Shaping a Minibinder for Bacillolysin

The site on this actinomycete bacillolysin poses a mixed chemical problem: its helices expose aliphatic and aromatic side chains among charged ones, and a binder must cover the former without stranding the latter. Every effect described here is scored from a predicted structure, and none is confirmed by experiment.

Target sequence: MIVHEYGHAVHHAQVPGFGTTPESGAIGEAFGDYLAVAVGTHAAGKYGWPVKADAACVADWDATGYSEAPHCLRRIDGTKTYADREGEVHADGEIWSRALLDIRTSLGARTADRIIVNAQFGFAPDTSFRDAALTTIATAEKMYGSGAAKAVRDAFRAREIPGV

Starting 77-residue binder: VDEELAEYFISQYEEFRKMHAKIIRQLYKLEKTNPNPRDAKYYVKEINEFFEMLLEILEENWRERQKERRRRRRRRG

Modelled complex:
Amino acid sequence: MIVHEYGHAVHHAQVPGFGTTPESGAIGEAFGDYLAVAVGTHAAGKYGWPVKADAACVADWDATGYSEAPHCLRRIDGTKTYADREGEVHADGEIWSRALLDIRTSLGARTADRIIVNAQFGFAPDTSFRDAALTTIATAEKMYGSGAAKAVRDAFRAREIPGV
Amino acid sequence: VDEELAEYFISQYEEFRKMHAKIIRQLYKLEKTNPNPRDAKYYVKEINEFFEMLLEILEENWRERQKERRRRRRRRG
């Protein structure tokens, strides 16, 4: 929750008023979820506690019940594709967040985070998955060259985002 | 023109810093109230590292836009 909310604040500061359409709203939810998992996974690795078997789970560390583990509200390792859109931003965000996870897996945490965050400055507030994906691909190429751009494109193509 | 662009970047910096401070306070508050402890300092360290990267990217974007503005002024002069 807390880190997910931080992701929204970051995105809003990058693009004031971001998320005015179902697809742009889903991208915003996906970034918050991605960041929550990325921070939690990195902290677990640094400080020696086991990464949970459910490492792609969007965990809510601010849970108040100490007898229960943080709840898994959503996952970022899902199999949803563009055709699975429901028009609900949290559910549809799982399409985009899986692409972000694939970018991270392919390019490593530092490179992926820099590409993802940098690209978001270029999103229109009402962007589509297609337009945001094209911007992210272009950003990867500018920053790290055609190998990185291919990795980013492959991640979005695996989600069957049209026009990529 | 240039004044609007500068105000936009100042506003972005202010939003980032304000929300960063709020998140840090919330993490430490959660540590004190959560009976199943995870040290907030480790999440704070990760959030601070992310925040440093974010500020670097924001500054790079500011410099890129300044370069574009200077190129346009040279073409007009």

The binder presents two helices to the site. Each candidate carries substitutions in the parent, the best design so far, and is compared with it.

Q: Binder N34, in a loop, grazes target W61, while Y43 in helix 2 rests against target V39, A43 and W61. What follows from N34Q and Y43R?

A: The candidate is inferior by the score, and the model cannot place it reliably. A charged arginine probably suits this nonpolar patch less than a ring does, though the substitutions are not separated.

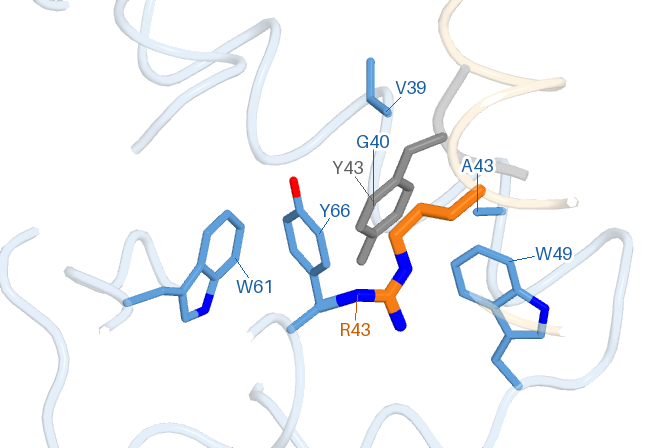
Binder Y43R near target V39, A43 and W61, with the old side chain gray, the new one orange and target residues blue. In every panel, a dashed line is a polar contact in that particular model; some don't hold up in repeat predictions, and the text doesn't count them.

Q: Binder Q26 in helix 1 skims target I2, and I47 in helix 2 touches target Y6 and V39. How do Q26R and I47L fare?

A: They give a better predicted binder, which becomes the parent. R26 lies against target I2 and forms a salt bridge with target E5, while L47 keeps the Y6 contact. Binder F16 also reaches target Q14 and F121. Charge pairing and adjusted packing may both help.

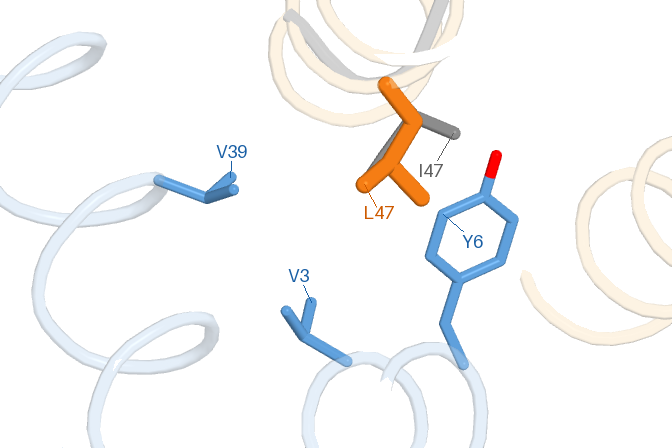
Binder I47L beside target V3, Y6 and V39.

Q: In helix 1, binder I23 contacts target Y6; in helix 2, D39 hardly reaches target W49. What about I23Y and D39F?

A: This candidate is superior by the score, and both substitutions carry forward. Y23 spans target E5, Y6 and A9, and F39 meets target W49 and W61. The larger rings plausibly bury more surface, and phenylalanine should suit tryptophans better than a carboxylate does.

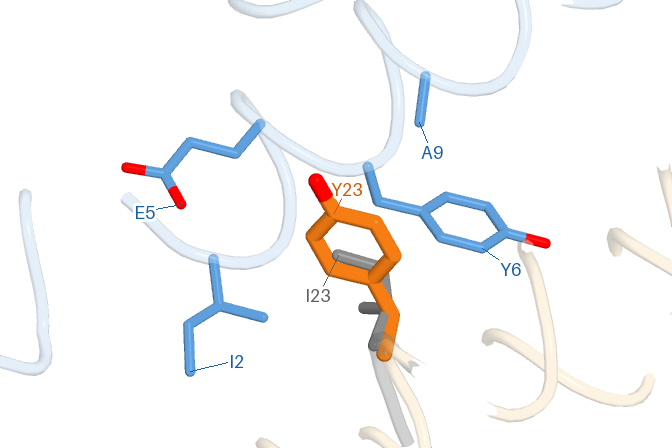
Binder I23Y facing target I2, E5, Y6 and A9.

Q: Binder F39 now sits against target W49 and W61, and L47 against target Y6. What happens with F39Y and L47A?

A: The result is a far poorer predicted binder, with no dependable placement. Alanine may leave a cavity beside target Y6, although the added hydroxyl could also contribute.

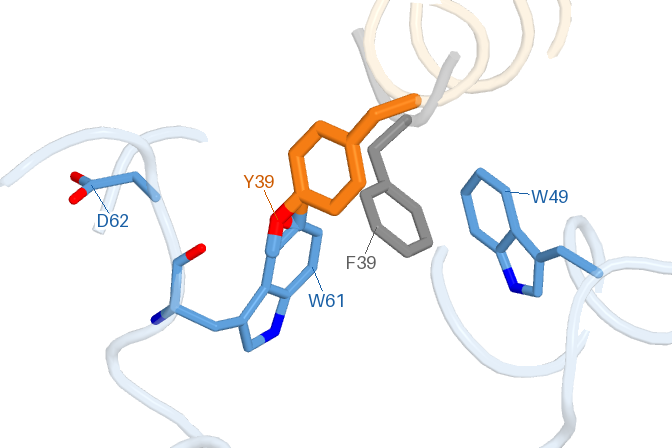
Binder F39Y near target W49, W61 and D62.

Q: Binder E46 touches target V39, A43 and Y47, hydrogen-bonds to target H42 and pairs with target K46. Farther along helix 2, I57 covers target R114, V117, N118 and F121. What do E46D and I57A do?

A: By the score, they are inferior. D46 retains target H42 and bonds to the A43 backbone but loses the salt bridge, while A57 scarcely reaches its neighbours. Losing isoleucine's broad coverage is a likely cost.

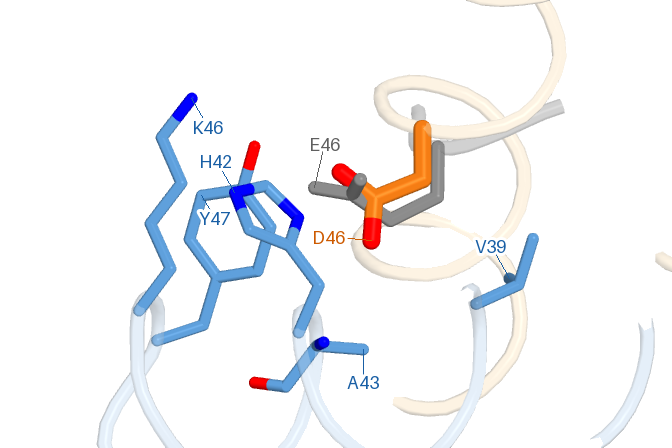
Binder E46D among target H42, A43, K46 and Y47.

Q: Binder N61 in helix 2 hydrogen-bonds to target N118. What if N61F accompanies E46D, which shortens the partner of target H42 and K46?

A: A poorer predicted binder results. F61 finds target F121 but gives up the hydrogen bond, and D46 again lacks the salt bridge. The shared aspartate could contribute to both setbacks, but it is never tested alone.

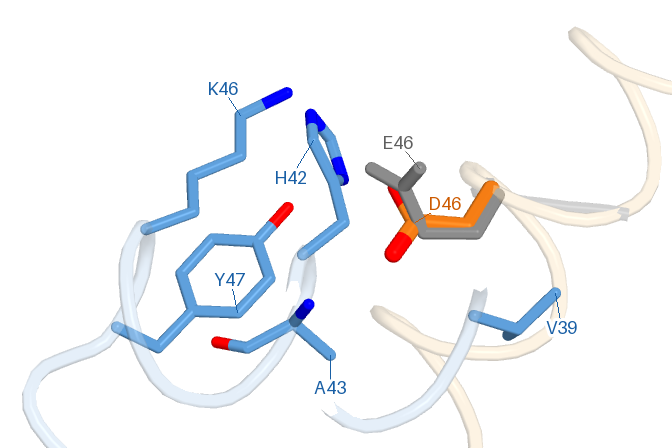
Binder E46D with target V39, H42, A43 and K46.

Q: In helix 1, binder M19 covers target Y6, A9 and V10, and R26 pairs with target E5. How do M19K and R26E compare?

A: The candidate is inferior by the score. K19 contacts target A9 and A13, leaving Y6 and V10; E26 touches target I2 without a salt bridge. A charge on the nonpolar patch and an acid near target E5 are both plausible penalties.

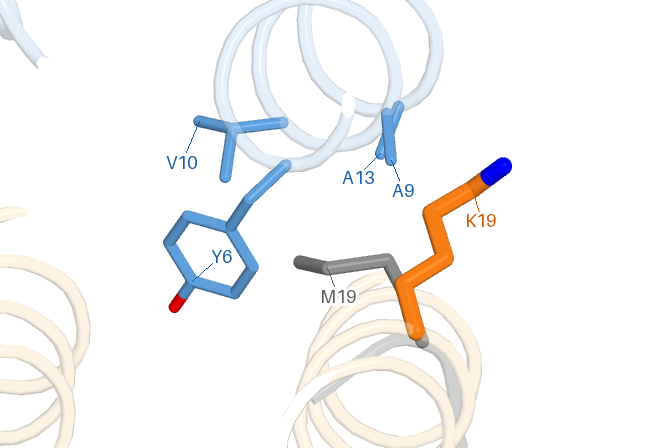
Binder M19K beside target Y6, A9, V10 and A13.

Q: Binder F39 contacts target W49 and W61, and E46 engages target H42 and K46. What comes of F39L and E46A?

A: The score is essentially unchanged, so the parent stays. L39 keeps both tryptophans, and A46 rests on target A43. Binder E49 now hydrogen-bonds to target H42 and Y47, perhaps compensating. The lost E46 salt bridge therefore seems insufficient to explain the aspartate results.

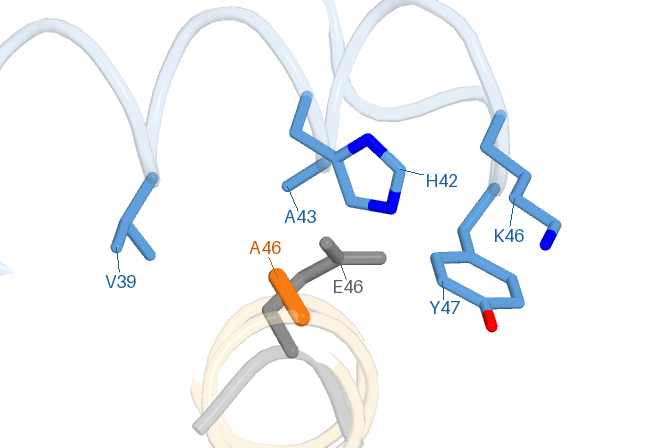
Binder E46A near target H42, A43, K46 and Y47.

Q: Binder F16 in helix 1 meets target A13, Q14 and F121; M19 meets target Y6, A9 and V10; and M53 in helix 2 meets target D113, R114 and V117. What follows from F16I, M19E and M53V?

A: Together they make a much poorer predicted binder. I16 keeps only target A13, E19 only A9 and V53 only R114. Packing thins on both helices, which probably explains the drop without singling out one substitution.

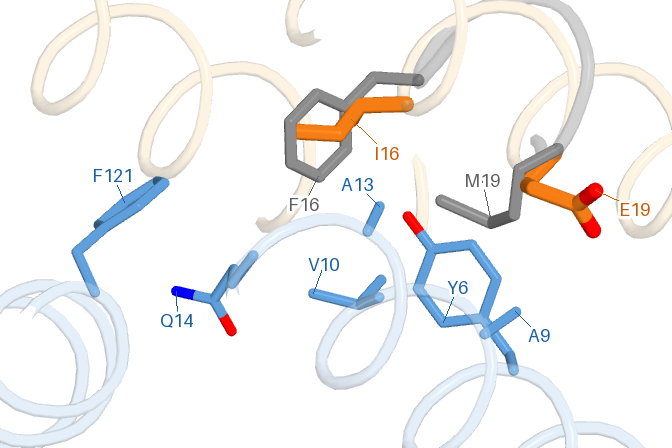
Binder F16I and M19E facing target Y6, A9, V10, A13, Q14 and F121.

Q: With binder F16 against target A13, Q14 and F121, and F39 against target W49 and W61, how do F16Y and F39R fare?

A: They roughly tie with the parent, which is retained. Y16 trades target F121 for hydrogen bonds to the A13 and Q14 backbone, and R39 still lies along both tryptophans. Position 39 appears tolerant, making L47A the likelier source of the earlier large drop.

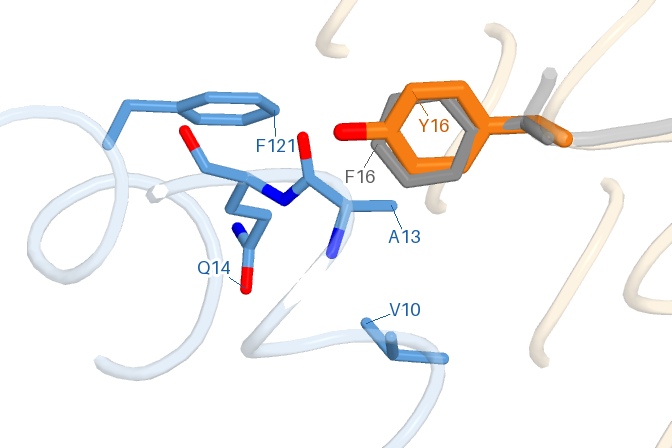
Binder F16Y near target V10, A13, Q14 and F121.

Q: Binder H20 in helix 1 hydrogen-bonds to target Y6, Y23 spans target E5, Y6 and A9, and I57 covers target R114, V117, N118 and F121. What about H20A, Y23F and I57T?

A: This candidate is far inferior by the score, and its position on the target is uncertain. Removing the histidine's bond while putting a small polar residue at 57 may weaken both helices' hold; the lost tyrosine hydroxyl could matter too.

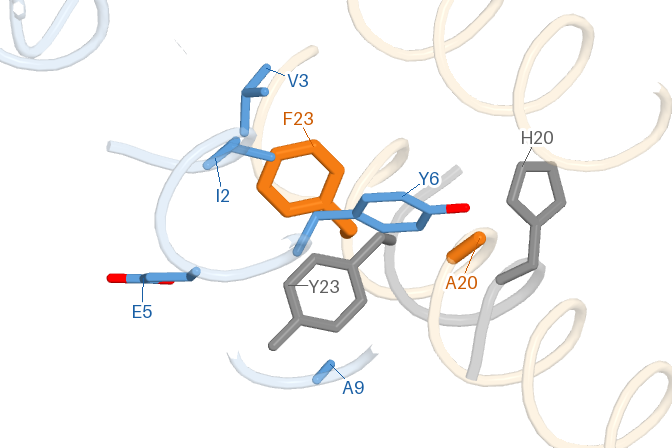
Binder Y23F and H20A, laid onto the parent's pose, beside target I2, E5, Y6 and A9.

Q: Binder M19 touches target Y6, A9 and V10, K45 in helix 2 touches target Y47, and E46 engages target H42 and K46. What do M19I, K45E and E46A do?

A: They yield a better predicted binder and the new parent. I19 keeps methionine's partners, E45 has no lasting contact, and A46 touches target H42, to which binder E49 again hydrogen-bonds. A stiffer side chain at 19 or less positive charge near target K46 may help, but the contacts do not settle it.

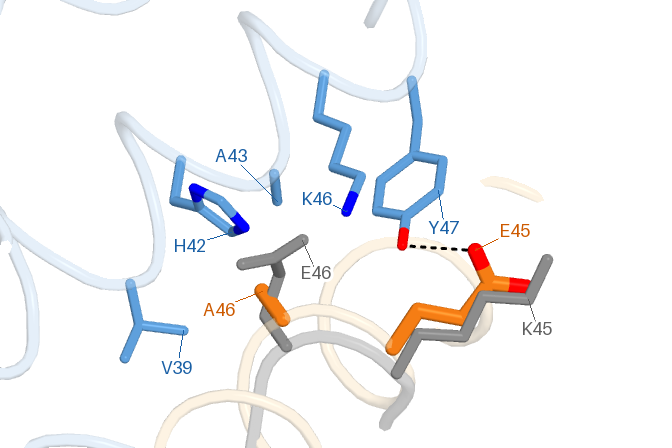
Binder E46A and K45E near target H42, A43, K46 and Y47.

Q: Binder R38 makes no consistent contact, while Y42 in helix 2 leans on target A43 and Y47. What happens with R38L and Y42G?

A: The score hardly moves, and the parent stands. Both new residues only brush target Y47 and W49, with G42 also near target A43. The tyrosine's contacts seem dispensable in this pairing.

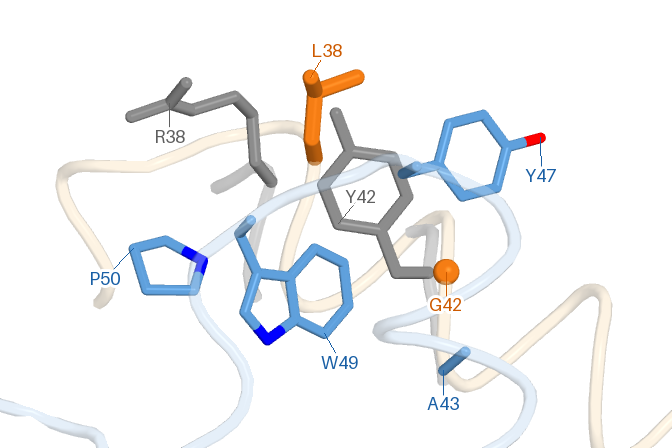
Binder Y42G and R38L beside target A43, Y47, W49 and P50.

Q: Binder Q12 in helix 1 hydrogen-bonds to the target A13 backbone, E45 has no regular partner, and E64 in helix 2 touches target K142. How do Q12A, E45G and E64S compare?

A: They are inferior by the score. A12 loses contact, G45 skims target Y47 and S64 scarcely reaches target K142. Lost polar contacts, or a helix loosened by glycine, could be responsible.

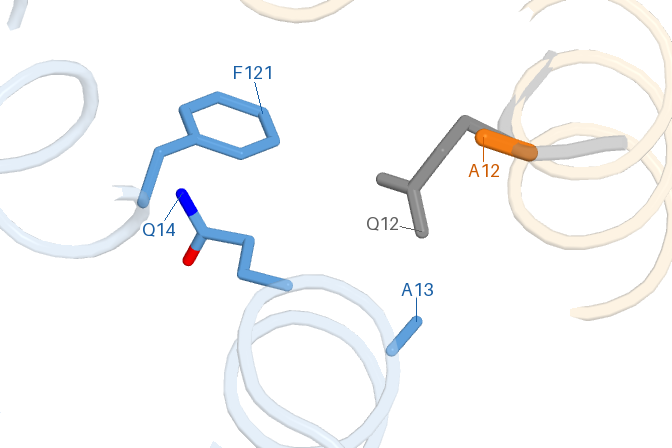
Binder Q12A near target A13, Q14 and F121.

Q: Along helix 2, binder A46 touches target H42, M53 covers target D113, R114 and V117, and E60 pairs with target R114. What comes of A46Q, M53S and E60D?

A: The candidate is a poorer predicted binder. Q46 contacts target V39 and hydrogen-bonds to H42, but binder E49 loses that bond. S53 and D60 only graze target R114, so their shorter reach probably costs packing and a salt bridge.

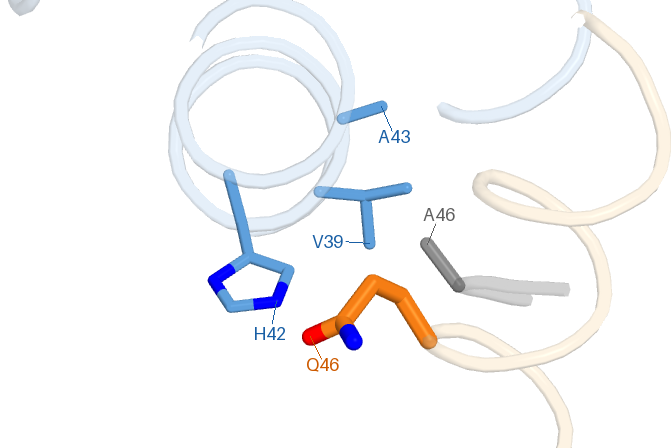
Binder A46Q beside target V39, H42 and A43.

The best design overall carries M19I, I23Y, Q26R, D39F, K45E, E46A and I47L. It is far superior to the start by the score, and its interface is confidently predicted.

Final sequence: VDEELAEYFISQYEEFRKIHAKYIRRLYKLEKTNPNPRFAKYYVEALNEFFEMLLEILEENWRERQKERRRRRRRRG

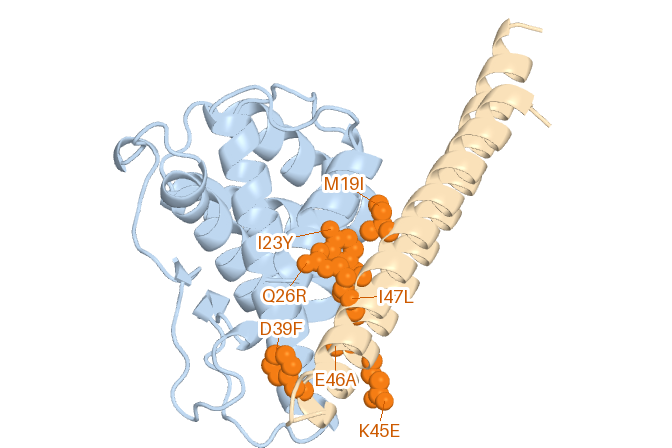
The final complex, with the target pale blue, the binder pale orange and side chains that differ from the start as orange spheres.

What does this target want? Although the substitutions come in groups, the predictions favor a substantial nonpolar core. On binder helix 1, that means an aromatic residue at 16, a hydrophobic one at 19 and tyrosine at 23, with H20 bonding to target Y6. On helix 2, it means Y43 and L47 around target V39, and M53 and I57 against target R114 and V117.

Around that core, the predictions favor polar binder residues with enough reach: Q12 to the target A13 backbone, R26 near target I2 and E5, E49 to target H42 and K46, E60 to target R114 and N61 to target N118. Binder positions 39 and 42 look permissive, and alanine suffices at 46. The changes to avoid are charges at 19, 43 or an acid at 26, aspartate at 46, and smaller side chains at 20, 47, 53 or 57, each of which appears only in poorer predicted binders.